# Designing an antibody Fv against AF_1218

The target is the uncharacterized protein AF_1218 from *Archaeoglobus fulgidus*.

Target sequence: MNGEVESRLRKYLERDKNGLRRELLRVLLEGKKFTTSEIHDILSRRGYSISPRGVSAMVGLISARLGILKTELGEKNRYYLKSEYADLVRKIVEEFE

Starting heavy and light chains, each numbered sequentially: VH: QVQLQESGPGLVKPSETLSLTCTVSGFTKRFHYWHWVRQAPGKGLEWLGVIFSTGSATYNTPFTSRLTISVDTSKNQFSLKLSSVTAADTAVYYCARDRISYLDHWGQGTLVTVSS VL: EIVLTQSPDFQSVTPKEKVTITCRASQSVGTYLHWYQQKPDQSPKLLIKHTNELASGIPSRFSGSGSGTDFTLTINSLEAEDAATYYCQQNSNGLTTFGQGTKLEIK

Co-folded model of the target and the binder:
């Protein structure tokens, strides 16, 4: 089970040519709940060029393909890392830094 | 192994600009972040700012009007400029490497004295 | 801004005793709380990362615990070379803060 998530996470990061995927996961590792607007603002301030819709697409793919996110429903949805995957995600992201 | 070394003038006159360079040697990956931290004599550690792999920087709030951090990737160097210095800016200045929120490597530090 | 408050500011300690230093955050930092040791006239050195993970080369007498807002650094059997100032540190939204420091001296 963790082996499948680990393998998918490594494949996800192996294709990260500009570091944007690593940065998004690093944001999520802060252990907070984020709207996609908040994520977009953070990435923009860190110098990444991505549209708000691009952020929404990335978050959606991470949720669907890796299964590592939870969604808190509300007026605007908030996304955060599943606690059981936090250590795995941190260790893998460190390997790709 | 990664090593960091601060360099620059040890004495700066009040109202002038303090300018330091951190030289990075050893193997580095392009996604590390680089910090400046200072310590006034007998005082604690004070974070100044960080530069991201993109070349964008974030500064500690009291310094946003006076501080610039920049990078020269061709020389493996990043720099600090602090304008309009006073005696309160006398400190040991450290550069450090970030790994997912912790600072795993630190330079030796360089003392900068602001005095007439 | 997240404020880190250490306790005590200063402690005079006897070798081989157990020492506990605390760090309290004004807001939750999850497990992203790190500890540094600084000996006189030296650079800070990473001691513990992510609450409880010992940095490379750090003796096992050092340990860390806590989560959220309350964190503890423990030295189980103090040695003379452990006389130093200890700092906790966190990062949130790209903003890093340090605790004010805890100075340990040998009696």
């Amino acid at each position: 089970m963790n082996g499948e998530v680990e393998s998918r996470l490594r494949k996800y990061l192996e294709r990260d040519k500009n570091g944007l995927r690593r940065e998004l996961l690093r944001v999520l590792l802060e252990g907070k709940k984020f709207t996609t607007s908040e994520i977009h603002d953070i990435l923009s301030r860190r110098g990444y060029s991505i549209s708000p819709r691009g952020v929404s697409a990335m978050v959606g793919l991470i949720s669907a393909r890796l299964g590592i996110l939870k969604t808190e429903l509300g007026e605007k949805n908030r996304y955060y890392l599943k606690s059981e995957y936090a250590d795995l995600v941190r260790k893998i992201v460190e390997e790709f830094e | 192994q990664v090593q960091l070394q601060e360099s620059g003038p040890g004495l700066v006159k009040p109202s002038e600009t303090l300018s330091l360079t951190c030289t990075v040697s050893g193997f580095t990956k392009r996604f590390h972040y680089w910090h400046w931290v200072r310590q006034a004599p007998g005082k604690g550690l004070e974070w100044l700012g960080v530069i991201f792999s993109t070349g964008s920087a974030t500064y500690n709030t009291p310094f946003t009007s006076r501080l610039t951090i920049s990078v020269d990737t061709s020389k493996n160097q990043f720099s600090l400029k602090l304008s309009s210095v006073t005696a309160a800016d006398t400190a040991v200045y450290y550069c450090a490497r970030d790994r997912i929120s912790y600072l795993d490597h630190w330079g030796q530090g360089t003392l900068v004295t602001v005095s007439s | 801004e997240i404020v880190l408050t250490q306790s005590p500011d200063f402690q005079s300690v006897t070798p081989k005793e157990k020492v506990t230093i605390t760090c309290r955050a004004s807001q939750s930092v999850g497990t992203y709380l790190h500890w540094y040791q600084q000996k006189p006239d030296q650079s800070p050195k990473l001691l513990i990362k992510h609450t409880n993970e010992l940095a490379s080369g750090i003796p096992s007498r050092f340990s860390g615990s806590g989560s959220g807002t309350d964190f503890t650094l423990t030295i189980n059997s103090l040695e003379a070379e452990d006389a130093a100032t200890y700092y906790c540190q966190q990062n949130s939204n790209g903003l890093t803060t340090f605790g004010q420091g805890t100075k340990l001296e040998i009696k």

All structures here are modelled, and every effect on binding is an estimate that no experiment has tested.

## 1. Heavy H32N

If the binder carries heavy H32N, does its predicted binding get stronger? Yes, and this variant becomes the running best.

The histidine, in CDR-H1, rests against target E97, whereas asparagine makes no steady contact. Heavy R99 loses its salt bridge to target E97, while hydrogen bonds appear from its backbone to target R22 and from heavy Y33 to target R26. The benefit may come from this rearrangement.

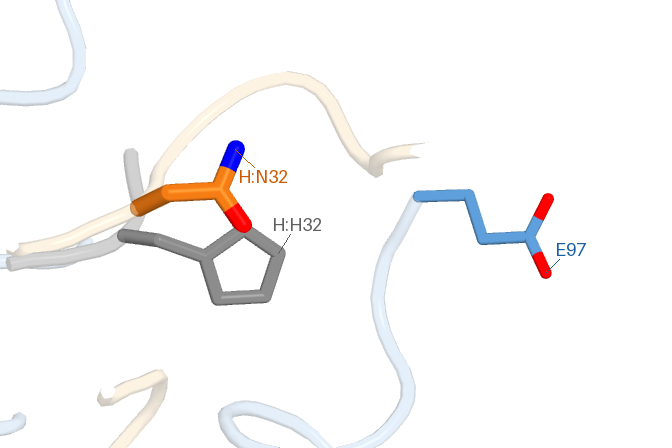
Heavy H32N beside target E97, with the old side chain gray, the new one orange and the target blue. Only one of the repeated predictions is pictured each time, with dashes for its possible hydrogen bonds; the text goes by what most predictions agree on, which may be fewer bonds.

## 2. Heavy F31Q

Is heavy F31Q an upgrade over the running best? No, it is a large predicted downgrade.

Phenylalanine lies against target N18, G19 and R22. Glutamine keeps R22 and reaches target E97 but leaves the two loop residues. That loop probably suits a broad ring better than a flexible amide.

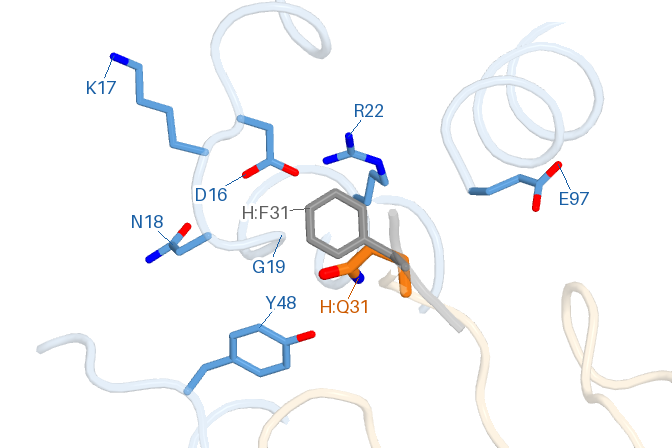
Heavy F31Q with target N18, G19, R22 and E97.

## 3. Heavy F52Y/S56A and light T31K/N93D

Is heavy F52Y/S56A with light T31K/N93D a gain, a loss or neutral? Neutral in the prediction, so it is set aside.

Both heavy positions still lean on target R46, and light position 31 stays out of steady contact. Light D93 trades a hydrogen bond to target R45 for a salt bridge to target K32, but sits near the like charge of target E30. These effects may cancel.

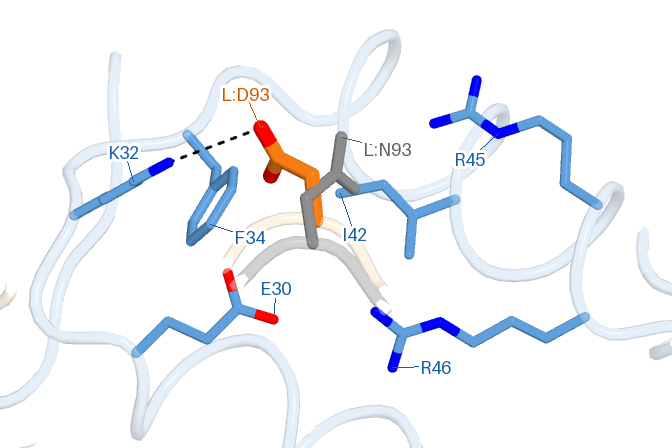
Light N93D with target E30, K32 and R45.

## 4. Heavy F52Y/R99K/I100V and light S92I

What happens when the binder carries heavy F52Y/R99K/I100V and light S92I? Predicted binding improves, and all four swaps join the running best.

In CDR-H3, heavy K99 gives up arginine's hydrogen bonds and settles against target E94, no longer near the positive target R22. The smaller heavy V100 keeps target V93 and E94, loses R90, and moves its backbone hydrogen bond from target R26 to E97. Heavy Y52 stays on target R46, while light I92 exchanges a hydrogen bond to target K32 for contact with E30. Reduced repulsion may help, but no single swap can take the credit.

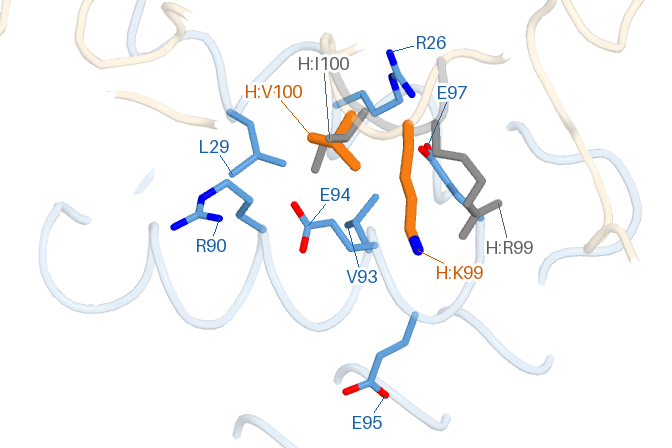
Heavy R99K/I100V with target V93, E94 and E97.

## 5. Heavy R30Y/S101D and light H50S/N93Y

True or false: heavy R30Y/S101D with light H50S/N93Y binds less tightly than the running best? True, the prediction is far weaker.

No reliable pose emerges, so only the old contacts can guide us. Heavy R30 hydrogen-bonds to the backbone of target K17, light H50 to target E94, and light N93 to target E30 and K32. Heavy S101 only grazes target R26. We cannot tell which swap does the damage.

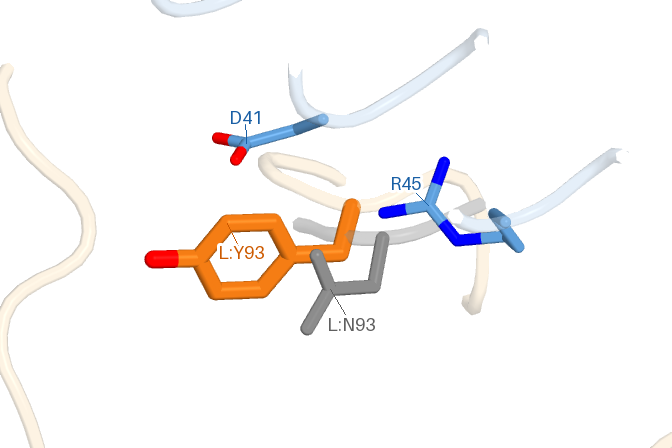
Light N93Y near target D41 and R45, with the old binder laid onto the new pose.

## 6. Heavy K29V/Y33H

Would heavy K29V/Y33H strengthen binding? No, it is predicted to weaken sharply.

Valine loses the lysine's hydrogen bond to the backbone of target E95 and its contact with E97. Heavy H33 hydrogen-bonds to target E23 and R26 but lacks tyrosine's contact with R22. Heavy F31 also leaves target K17, N18 and G19, echoing variant 2 and perhaps explaining the loss.

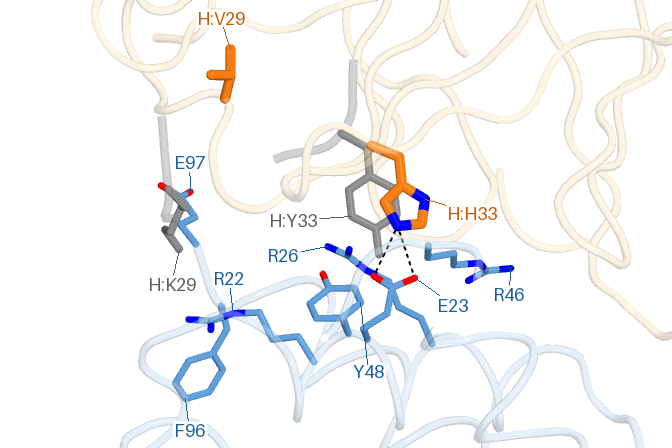
Heavy K29V/Y33H with target R22, E23, R26 and E97.

## 7. Heavy D98Q/V100H/Y102K and light K49Y

Is heavy D98Q/V100H/Y102K with light K49Y an upgrade? No, it is a steep computed downgrade, with no trustworthy pose.

The swaps remove the charges behind two salt bridges, heavy D98 to target R26 and light framework K49 to target E94. They also replace heavy V100 and Y102, which both touch that glutamate. Disturbing so much around one residue is plausibly costly.

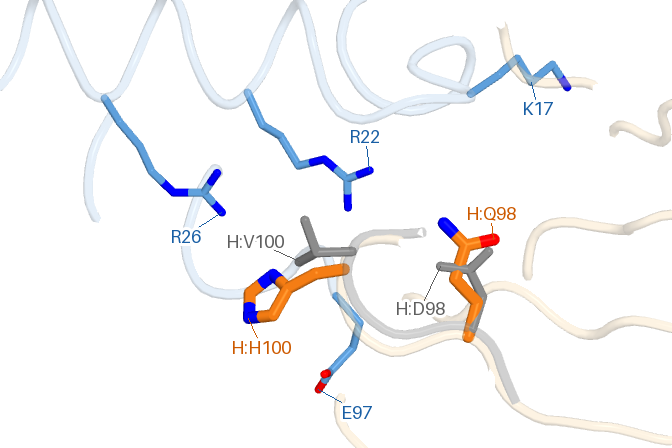
Heavy D98Q/V100H near target R22, R26 and E97, with the old binder laid onto the new pose.

## 8. Heavy F31L/D98Y

Should we call heavy F31L/D98Y a gain, a loss or neutral? A predicted loss.

Where phenylalanine spans target K17, N18 and G19, leucine reaches only N18. Heavy Y98 touches and hydrogen-bonds to target R26 but cannot form aspartate's salt bridge. Either change could be responsible.

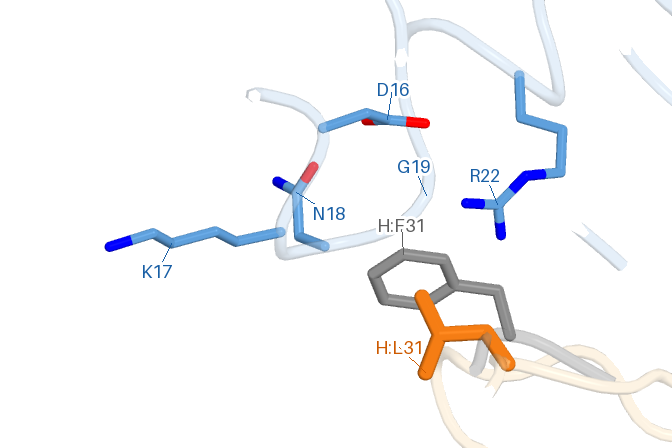
Heavy F31L with target K17, N18, G19 and R22.

## 9. Heavy D98Q

What happens with heavy D98Q alone? Modelled binding deteriorates.

Glutamine only brushes target R26, and the salt bridge is gone. Removing the charge also ends a possible repulsion from target E97, so the bridge appears to be worth more than that repulsion costs.

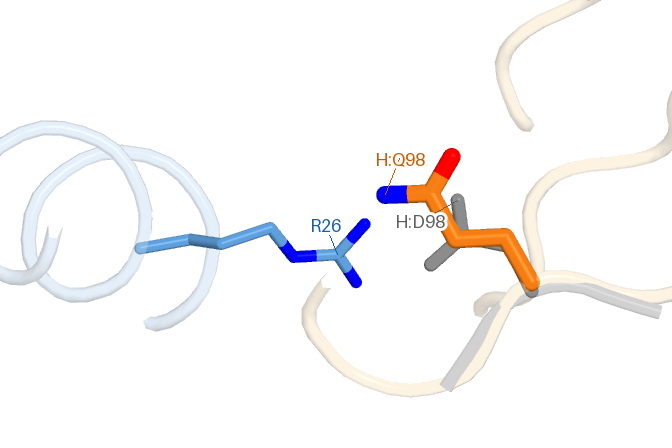
Heavy D98Q beside target R26.

## 10. Light N93D

True or false: light N93D loosens binding? False; predicted binding is roughly equal, and the running best stands.

The hydrogen bond to target K32 becomes a salt bridge, and the backbone bond to target E30 survives. The new charge lies close to that glutamate, which probably offsets the attraction.

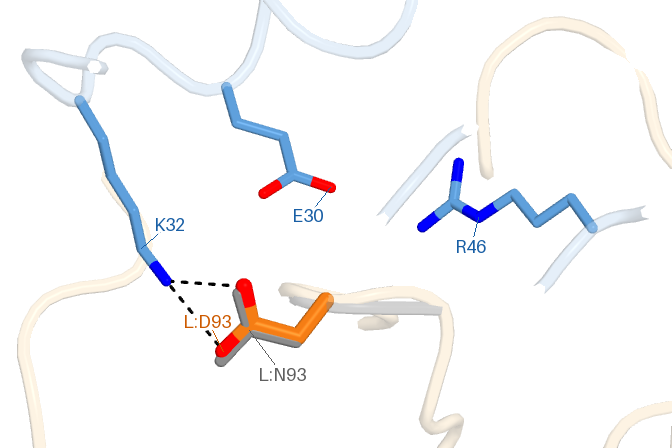
Light N93D with target E30, K32 and R46.

## 11. Heavy Y33H and light N91L

If the binder carries heavy Y33H and light N91L, does binding get stronger? Yes, slightly in the prediction, and both swaps are carried forward.

Histidine preserves the hydrogen bond to target E23 and the contact with R26, losing R22. Light position 91 goes from grazing target E30 to grazing R26. Elsewhere, light Y32 regains a hydrogen bond to the backbone of target L29, though light N93 loses its bond to target K32. Neither swap clearly explains the gain. Histidine's tolerance here suggests that variant 6 suffers from heavy K29V or from that pairing.

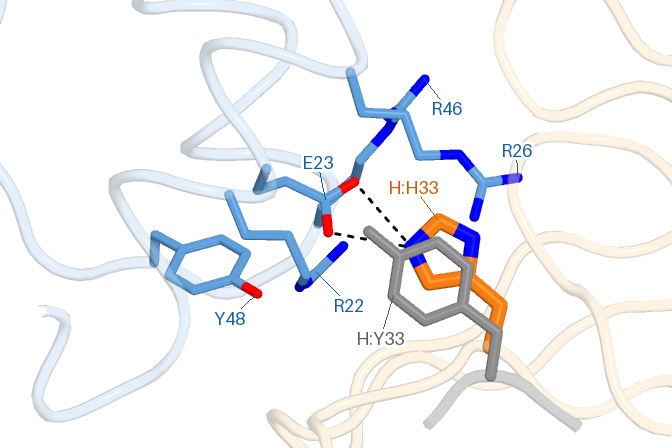
Heavy Y33H with target R22, E23 and R26.

## 12. Heavy S53L/S56A/L103F and light Y32N

Is heavy S53L/S56A/L103F with light Y32N an upgrade? No, it is a predicted sideways move and is not kept.

Heavy position 53 only skims the target either way, heavy 103 has no steady contact, and heavy A56 still meets target R46. Light N32 loses tyrosine's hold on target L29, a loss that seems affordable in this combination.

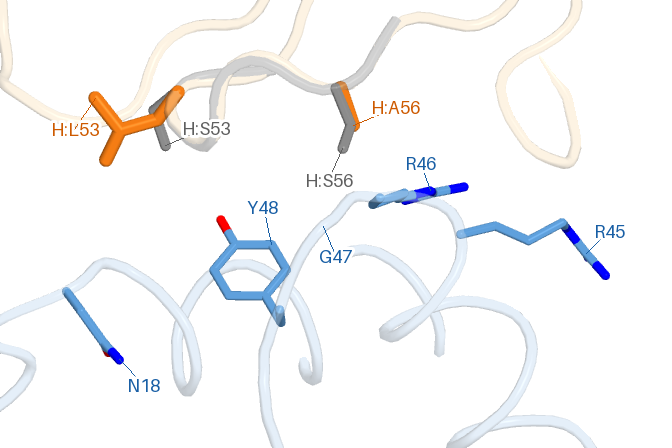
Heavy S53L/S56A with target N18, R46 and Y48.

## 13. Light N93D

On the present running best, is light N93D a gain, a loss or neutral? Computed binding is neutral, so asparagine stays.

This time asparagine has no bond to target K32 to give up. Even so, aspartate's salt bridge there brings no net benefit, again perhaps because target E30 is so close.

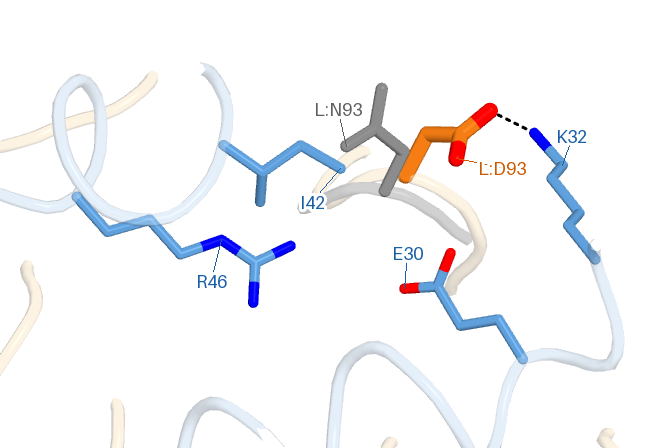
Light N93D with target E30, K32 and I42.

## 14. Heavy S56A and light Y32N/L91N/N93D

What happens with heavy S56A and light Y32N/L91N/N93D? Binding is expected to stay level, and the running best is unchanged.

Light N32 gives up ring packing but hydrogen-bonds to the backbone of target L29 and E30. Light N91 makes only glancing contact, light D93 repeats its mix of attraction and repulsion, and heavy A56 remains against target R46.

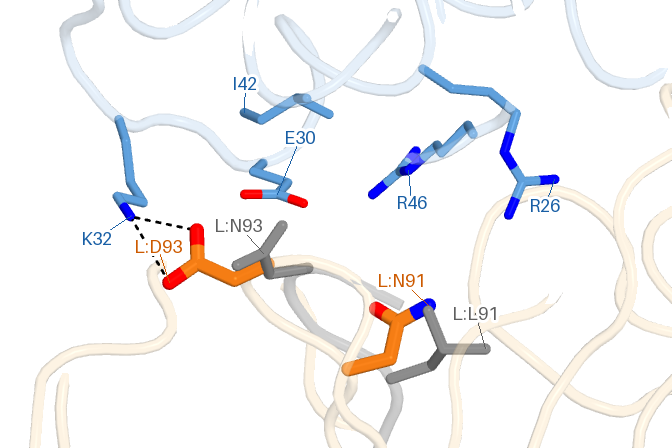
Light L91N/N93D with target R26, E30 and K32.

## 15. Light G30S

True or false: light G30S binds less tightly than the running best? False; the prediction is about equal, and glycine stays.

Neither residue at this CDR-L1 position has a steady target contact, so the added hydroxyl probably has nothing to engage.

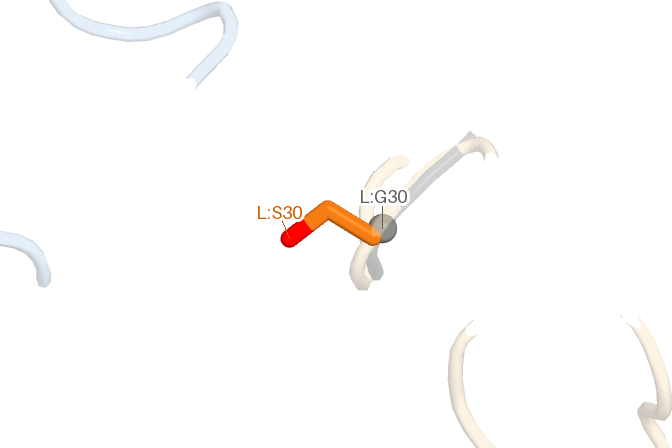
Light G30S, with no target residue near enough to draw.

## 16. Heavy N32A

Would heavy N32A make binding stronger? No, predicted binding stays about the same, so the swap is dropped.

By now asparagine touches target E97, and alanine loses that contact at no evident cost. Variant 1 may therefore owe more to removing histidine than to adding an amide.

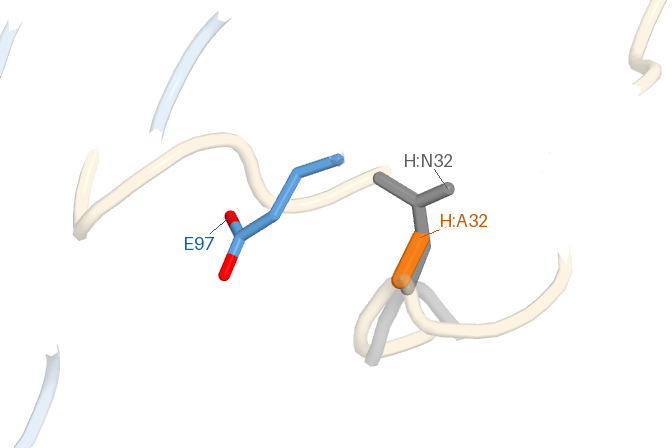
Heavy N32A beside target E97.

## What does this target want from a binder?

The overall best is variant 11, carrying heavy H32N/Y33H/F52Y/R99K/I100V and light N91L/S92I. It is predicted to bind far better than the start, with a confidently modelled interface.

Final sequences: VH: QVQLQESGPGLVKPSETLSLTCTVSGFTKRFNHWHWVRQAPGKGLEWLGVIYSTGSATYNTPFTSRLTISVDTSKNQFSLKLSSVTAADTAVYYCARDKVSYLDHWGQGTLVTVSS VL: EIVLTQSPDFQSVTPKEKVTITCRASQSVGTYLHWYQQKPDQSPKLLIKHTNELASGIPSRFSGSGSGTDFTLTINSLEAEDAATYYCQQLINGLTTFGQGTKLEIK

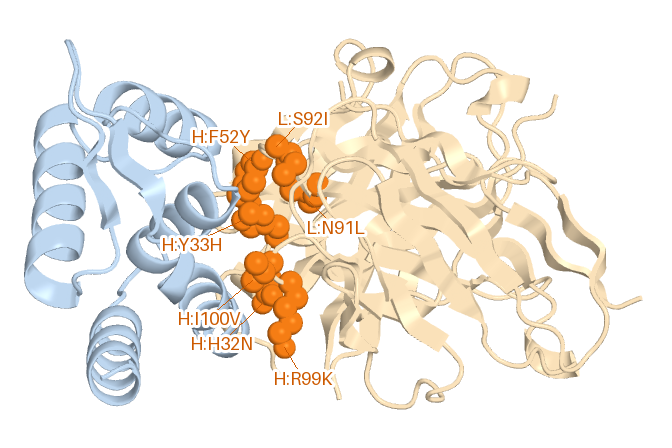
The final complex, with the target pale blue, the binder pale orange and side chains changed from the start as orange spheres.

The predictions favor a phenylalanine ring at heavy 31 against the target's K17–G19 loop, and aspartate at heavy 98 opposite target R26. They favor a small residue at heavy 32 and accept histidine or tyrosine at heavy 33 to hydrogen-bond with target E23. In the favored design, heavy K99, V100 and Y102 join light K49 and H50 around target E94, while heavy Y52, T54 and S56 cover target R46.

They disfavor glutamine at heavy 31, neutralizing heavy 98, the heavy K29V/Y33H pair, and the combined swaps that remove hydrogen-bonding or charged partners of target E94. An acid at light 93 offers no predicted advantage, a reminder to weigh each new salt bridge against the charges beside it.